User: The target is thymidylate synthase from Bacillota.

Target sequence: MKNRLDDVLDRASLRLWFESYHTEETECWVRTSMKPTSGALYYLDVVEEALCFGWIDSTKKRIDDVSYQRLSPRRKNSSWTQLNIQRVLRLQRMGMMTAFGLSIVPPEALDFKIDADILMRIKEDPIVYENFQNMHPLYQKVRLDTIQSVRKDPVHFNKRLDRFIEQTRNNIMYGQWNDNGRLLDD

Starting minibinder: MRRSRRSRRFERLFREAIKQMERYAEYFGSEEAERLVREAERSGISTYRALDRAMRKFFDIIERSR

Structure prediction before any mutation:
């Protein structure tokens, strides 16, 4: 566990650490919680600060009932999820992204397209198609990305697609897709 | 020596940022963004903060052209 940052307990302190060390260091570990709490960083704040500097969250470890989140630079040629792209776009609008963090985002990642066969499957059922058209564009991108990303595994692809079609028929936007509301624009 | 080392790291980041900006301008077909890339290349940008400001302005243009 390299660079265990036990004294970095607020977002501003984490940003200062990244400003000082993000080009020189290869990992750090921070105390995290899935809820805002004292004595740990809120997980979502950690993810956002890492993205601002071209870093990414990976594994977690528990040590003496404390959850530690590993952060490291994104690897060259790593794939981008639509969730992380939408986080970057929001952070950019807020003026929080750094030049380095932006320099590693490929333009193709901003251009999410629905694969033709999935779109045909959506259109086959008028109820699914109508509900899909009325769903939030952010949900569409994030959810469909989780399906398209496993295309090379037909079993998982079809399972995720079938669930998506069923939930769309029921007019349900399932799963986590908006970072507890942070990604929803006014 | 320290100063020289920081300048070399900044120069690499600057060139990488310019290259990425060029990719964005070409991918989205924005002549306004292309002009900003040319301006940034010729600028005296020498600090991380100034580069961040230039990149932010550039991405505002890209967002308008998407």
């Amino acid at each position: 566990m390299k660079n265990r940052l036990d004294d970095v307990l607020d977002r501003a302190s984490l940003r200062l650490w990244f400003e000082s060390y993000h080009t020189e260091e290869t990992e750090c570990w921070v105390r995290t919680s899935m809820k805002p709490t004292s004595g740990a960083l809120y997980y979502l704040d950690v993810v956002e600060e890492a993205l601002c500097f071209g870093w990414i969250d990976s594994t977690k470890k528990r040590i003496d009932d404390v959850s530690y989140q590993r952060l490291s630079p994104r690897r060259k040629n790593s794939s981008w999820t639509q969730l992380n792209i939408q986080r970057v776009l929001r952070l950019q609008r807020m003026g929080m992204m750094t030049a380095f963090g932006l320099s590693i985002v490929p333009p193709e990642a901003l251009d999410f397209k629905i694969d033709a066969d999935i779109l045909m499957r959506i259109k086959e059922d008028p109820i699914v198609y109508e509900n899909f058209q009325n769903m939030h564009p952010l949900y569409q991108k994030v959810r469909l990305d989780t399906i398209q990303s496993v295309r090379k595994d037909p079993v998982h692809f079809n399972k995720r697609l079938d669930r998506f079609i069923e939930q769309t028929r029921n007019n349900i936007m399932y799963g986590q897709w908006n970072d507890n509301g942070r990604l929803l624009d006014d | 020596m320290r100063r020289s080392r920081r300048s070399r790291r900044f120069e690499r980041l600057f060139r990488e940022a310019i290259k990425q900006m060029e990719r964005y301008a070409e991918y989205f077909g924005s002549e306004e963004a292309e002009r900003l890339v040319r301006e940034a290349e010729r600028s005296g940008i020498s600090t991380y903060r100034a580069l961040d400001r230039a990149m932010r302005k550039f991405f505002d243009i890209i967002e308008r052209s998407r």

Advisor: All structures and changes in binding here are computed, not measured.

User: Is D52G deleterious to binding of the target?

Advisor: Yes, it is predicted to be severely deleterious. In the binder's third helix, D52 rests against the target's T98 and hydrogen-bonds to the backbone of A99. The candidate has no reliable pose, perhaps because glycine removes that anchor and loosens the helix.

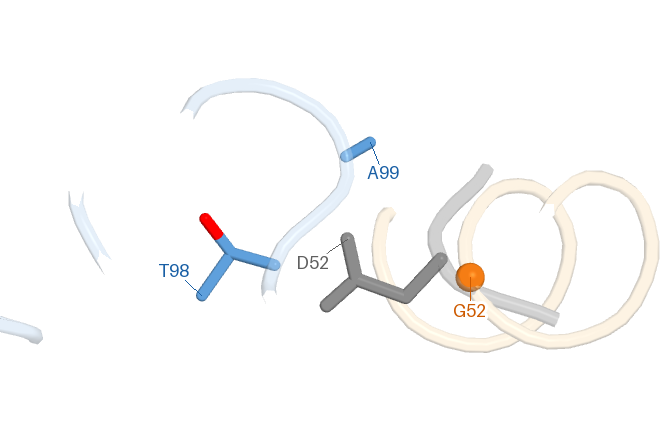
D52G near the target's T98 and A99, with the old side chain gray, the new one orange and target residues blue. The close-ups each come from a single predicted structure, whose polar contacts are dashed; the discussion ignores those that don't recur across predictions.

User: Judge the A17V/F59P candidate: does binding drop?

Advisor: Yes, predicted binding drops sharply. A17, in the first helix, only grazes the target's S103, while F59, in the third, lies against its Q92 and L102. No dependable pose emerges. Proline removes the aromatic ring and tends to break helices, though valine may share the blame.

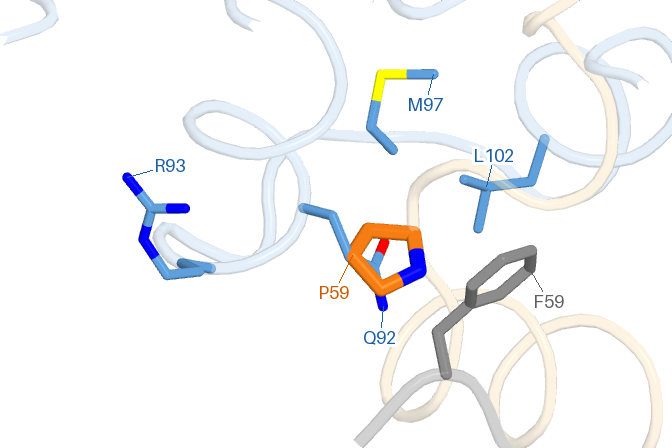
F59P overlaid on the earlier pose, near the target's Q92, R93, M97 and L102.

User: Does Y27F/M55A bind more tightly than the running best?

Advisor: Yes, more tightly in the prediction, so it becomes the running best. In the first helix, F27 still covers the target's P107, E108 and D111, without tyrosine's hydrogen bond to D111. In the third, A55 keeps the target's A99 but gives up L102. The binder's R9 and L13 now reach the target's T23, so the helices may settle better, but neither mutation can be credited alone.

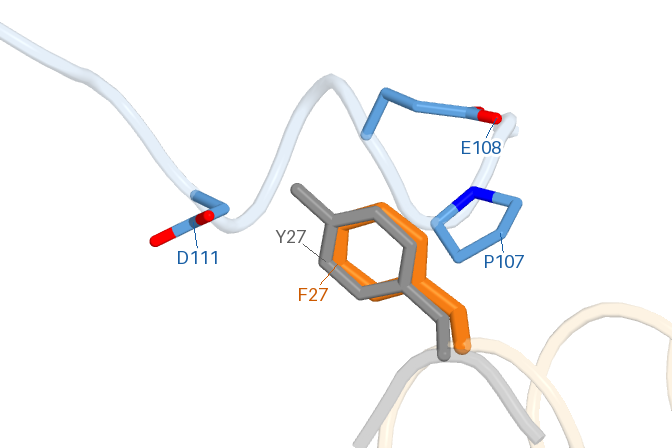
Y27F beside the target's P107, E108 and D111.

User: Is L13M/Y24W deleterious?

Advisor: Yes, strongly so in the model. Both sit in the first helix. M13 keeps leucine's contacts with the target's T23 and F100. W24 retains the hydrogen bond to the target's V105 backbone and trades P106 for L110, while the binder's Q20 loses its own bond to V105. These modest shifts hardly explain so large a loss.

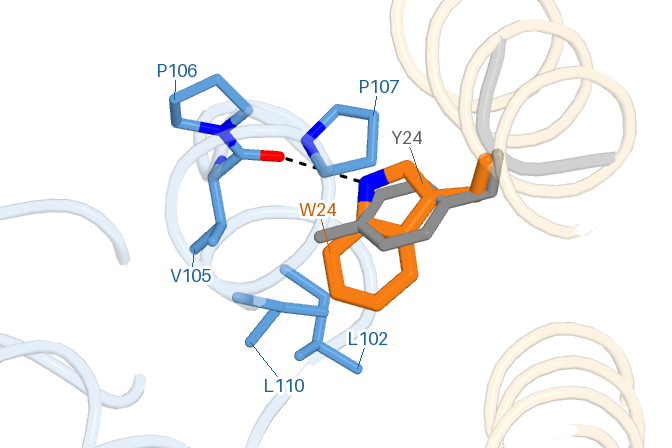
Y24W among the target's L102, V105, P106, P107 and L110.

User: Does binding drop with F59P/E63Q?

Advisor: Yes, computed binding drops steeply, and the pose becomes uncertain. In the running best, F59 touches the target's L89, Q92, L102 and L110, whereas E63, a helical turn away, only brushes L89. Proline is the likelier culprit, being common to both unsuccessful candidates at this position.

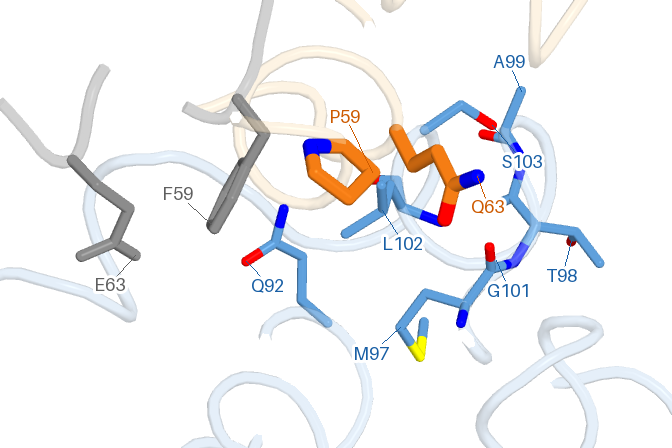
F59P/E63Q overlaid on the earlier pose, near target residues including Q92, A99 and L102.

User: Does Y24T/D52S bind more tightly?

Advisor: No, it is predicted to bind far less tightly, with no trustworthy pose. Threonine is probably too short to replace Y24 against the target's V105, P106 and P107, and serine may not sustain D52's bond to the target's A99 backbone. Either could be responsible.

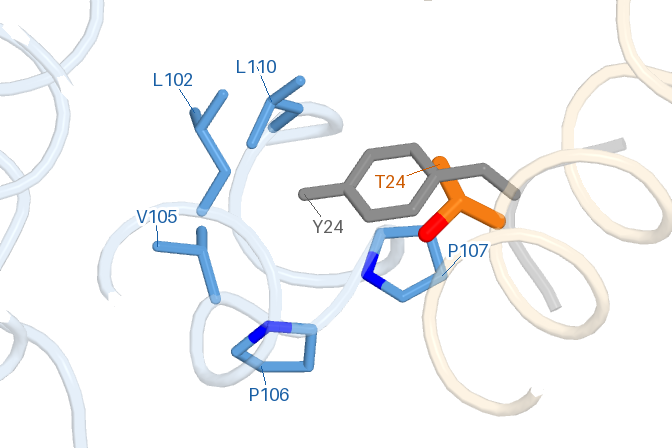
Y24T overlaid on the earlier pose, near the target's L102, V105, P106, P107 and L110.

User: Is L13M alone deleterious?

Advisor: Yes, the predicted loss is large. Methionine still touches the target's F100 but no longer T23. Branched leucine may fit better in this pose, and L13M could account for the L13M/Y24W result without tryptophan being at fault.

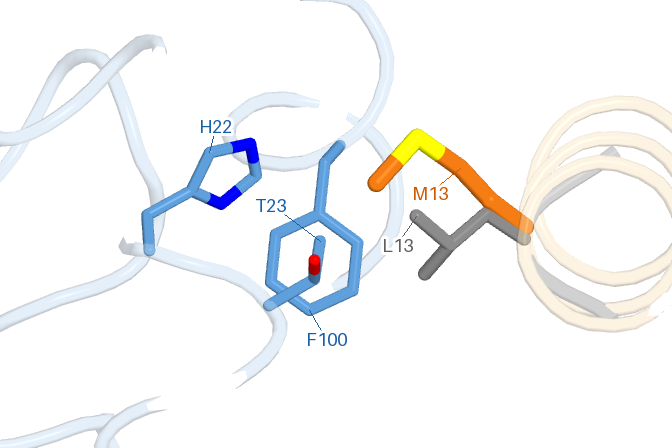
L13M near the target's H22, T23 and F100.

User: Judge L51I/R66G: does binding drop?

Advisor: Yes, it falls a long way in the model, leaving no credible pose. L51, in the third helix, meets the target's A99, and the binder's terminal R66 leans on the target's L110. Isoleucine branches closer to the backbone and glycine has no side chain, so both contacts may suffer.

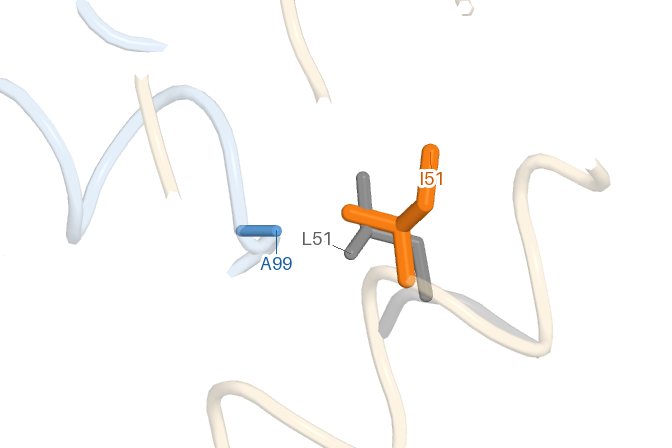
L51I beside the target's A99.

User: Does F59I/R66I bind more tightly?

Advisor: No, much less tightly by prediction, and its placement is unresolved. Isoleucine is hydrophobic but may lack the reach of F59's ring across the target's L89, Q92, L102 and L110. Replacing R66 may also cost a contact with L110.

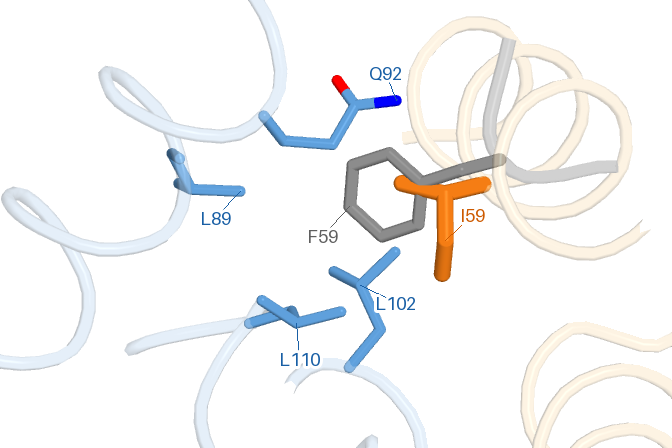
F59I near the target's L89, Q92, L102 and L110.

User: Is Q20G/Y24W deleterious?

Advisor: No, it is predicted to be advantageous and becomes the running best. Glycine, in the first helix, gives up Q20's hydrogen bonds to the target's S103 and V105 backbone. W24 keeps its bond to V105 and nestles among the target's L102, V105, P107 and L110. The pose shifts: the binder's Y48 reaches the target's H22, while L51 and D52 pull away from the target's A99 and T98. Glycine may make room for tryptophan, though it is not tested separately.

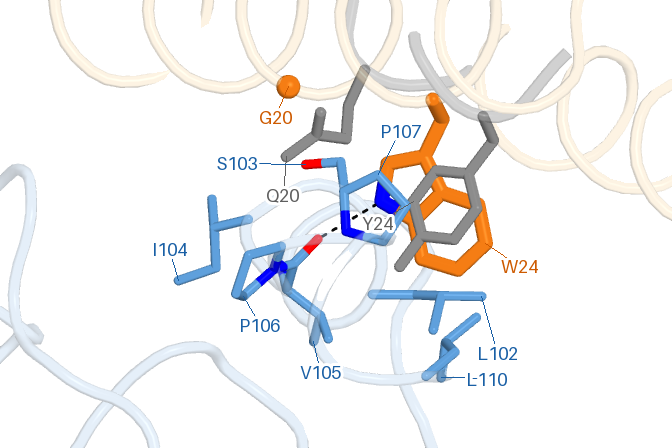
Q20G/Y24W along the target's L102 to P107 stretch and L110.

User: Does binding drop with A55P/F59Y?

Advisor: Yes, modelled binding drops heavily. P55 still touches the target's A99, and Y59 keeps L102 while adding a hydrogen bond to the target's S103 backbone. The contacts do not explain the loss, but proline may strain the third helix.

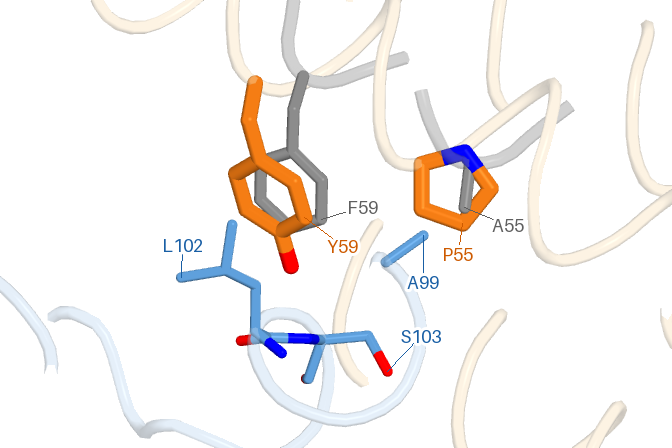
A55P/F59Y beside the target's A99, L102 and S103.

User: Does E22R bind more tightly?

Advisor: Yes, it is predicted to bind more tightly and is carried forward. Neither side chain at this first-helix position makes lasting contact with the target, but the binder's neighboring R23 now lies against the target's E108. The charge reversal may suit that acidic region from a distance.

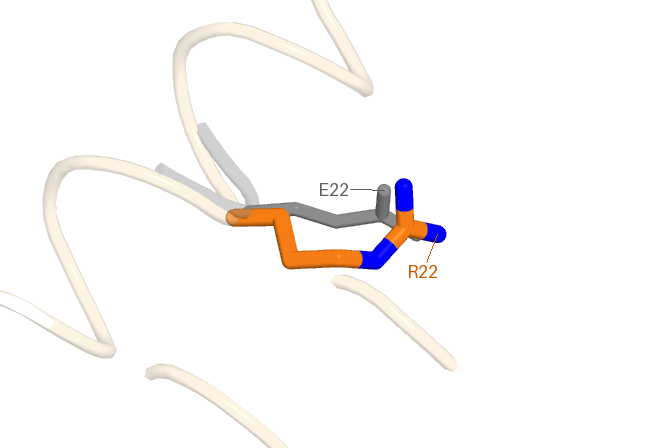
E22R, with no target residue close enough to be drawn.

User: Is W24R/S46R deleterious?

Advisor: Yes, it is computed to be deleterious. R24 preserves hydrogen bonds to the target's L102 and V105 backbone and still touches L110, but loses tryptophan's snug fit against L102, V105 and P107. The binder's A17 and Y48 also leave the target's F100. Loop position 46 has no stable contact either way, so lost hydrophobic packing is the likelier cause.

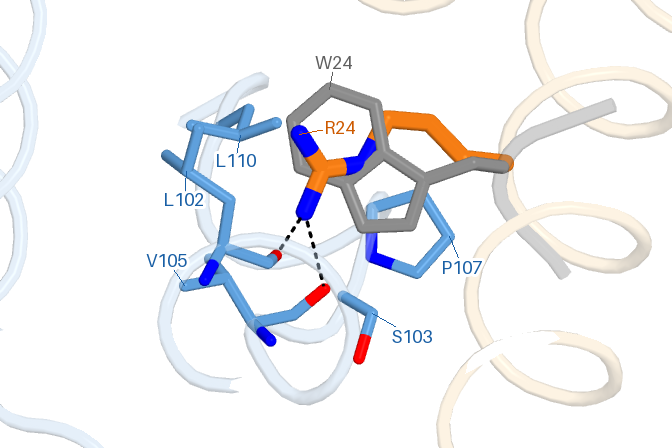
W24R near the target's L102, S103, V105, P107 and L110.

User: Judge L13M/D52E: does binding drop?

Advisor: No, predicted binding climbs, making this the running best. M13 holds the target's T23 and F100, as leucine does. Whereas D52 only skims the target's A99 in the shifted pose, the longer E52 reaches T98 and A99 and hydrogen-bonds to the backbone of A99 and F100. That could explain the gain, although methionine may also suit this pose better than the earlier one.

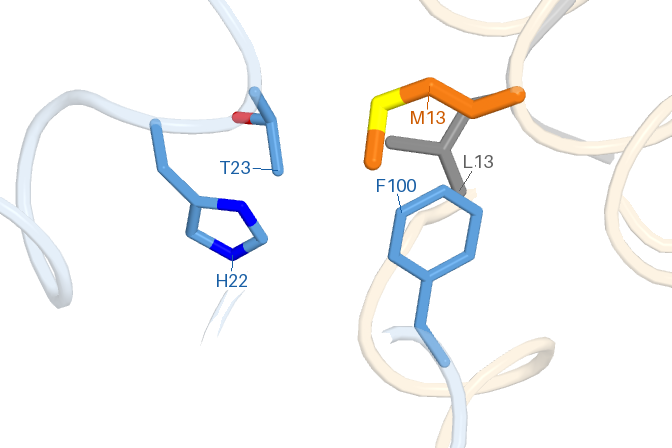
L13M beside the target's H22, T23 and F100.

User: Does F27Y/E52D bind more tightly?

Advisor: No, about as tightly in the model, so the running best stays. Y27 keeps the target's P107 and E108 but loses D111, D52 gives up the backbone bonds, and the binder's F28 leaves the target's L110. The contacts do not explain the tie, which cautions against crediting E52 alone for the previous gain.

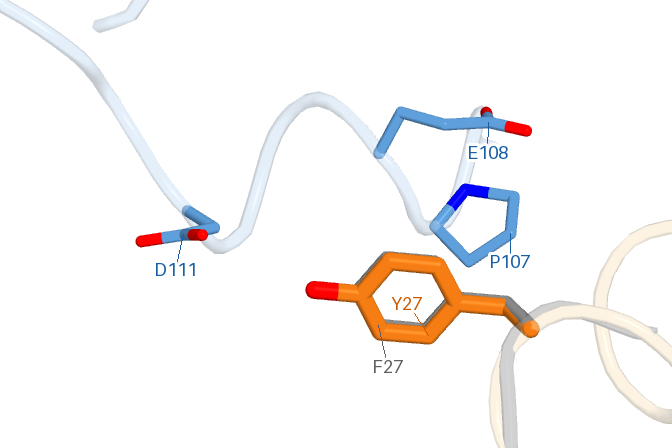
F27Y beside the target's P107, E108 and D111.

User: Is E16Q deleterious?

Advisor: No, it is predicted to be neutral and is not kept. In the first helix, E16 touches the target's K76, while uncharged Q16 meets its I104 instead. The charge here seems dispensable.

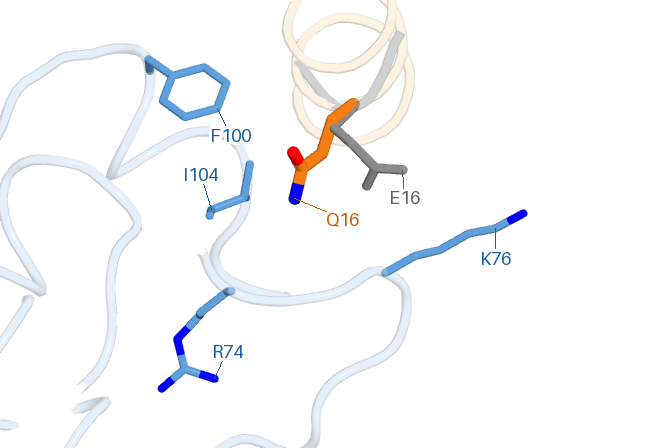
E16Q near the target's R74, K76, F100 and I104.

User: Which design is best overall, and what does this target want?

Advisor: The best carries L13M/Q20G/E22R/Y24W/Y27F/D52E/M55A. It has a confidently modelled interface and is predicted to bind far better than the starting design.

Its sequence: MRRSRRSRRFERMFREAIKGMRRWAEFFGSEEAERLVREAERSGISTYRALERAARKFFDIIERSR

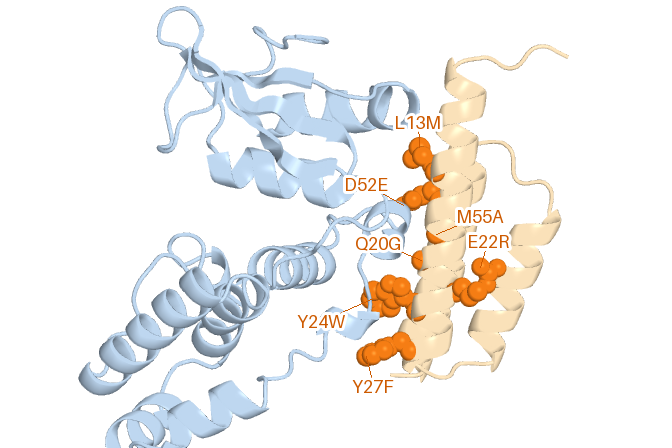
The final complex, with the target pale blue, the binder pale orange and side chains that differ from the start as orange spheres.

The predictions favor aromatic binder side chains on the target's hydrophobic surface: W24, paired with G20, against L102, V105, P107 and L110; phenylalanine or tyrosine at 27 over P107; and F59 against A99, L102 and S103. The binder's M13, A17 and Y48 gather around the target's F100, though methionine is favored only in the later design.

They also favor an acidic side chain at binder position 52 near the target's A99 backbone, a small A55, and arginine at 22, with R23 and R6 forming salt bridges to the target's E108 and E24. They argue against proline in the third helix, glycine or serine at 52, threonine or arginine at 24, and isoleucine at 59, though of these only D52G is tested alone.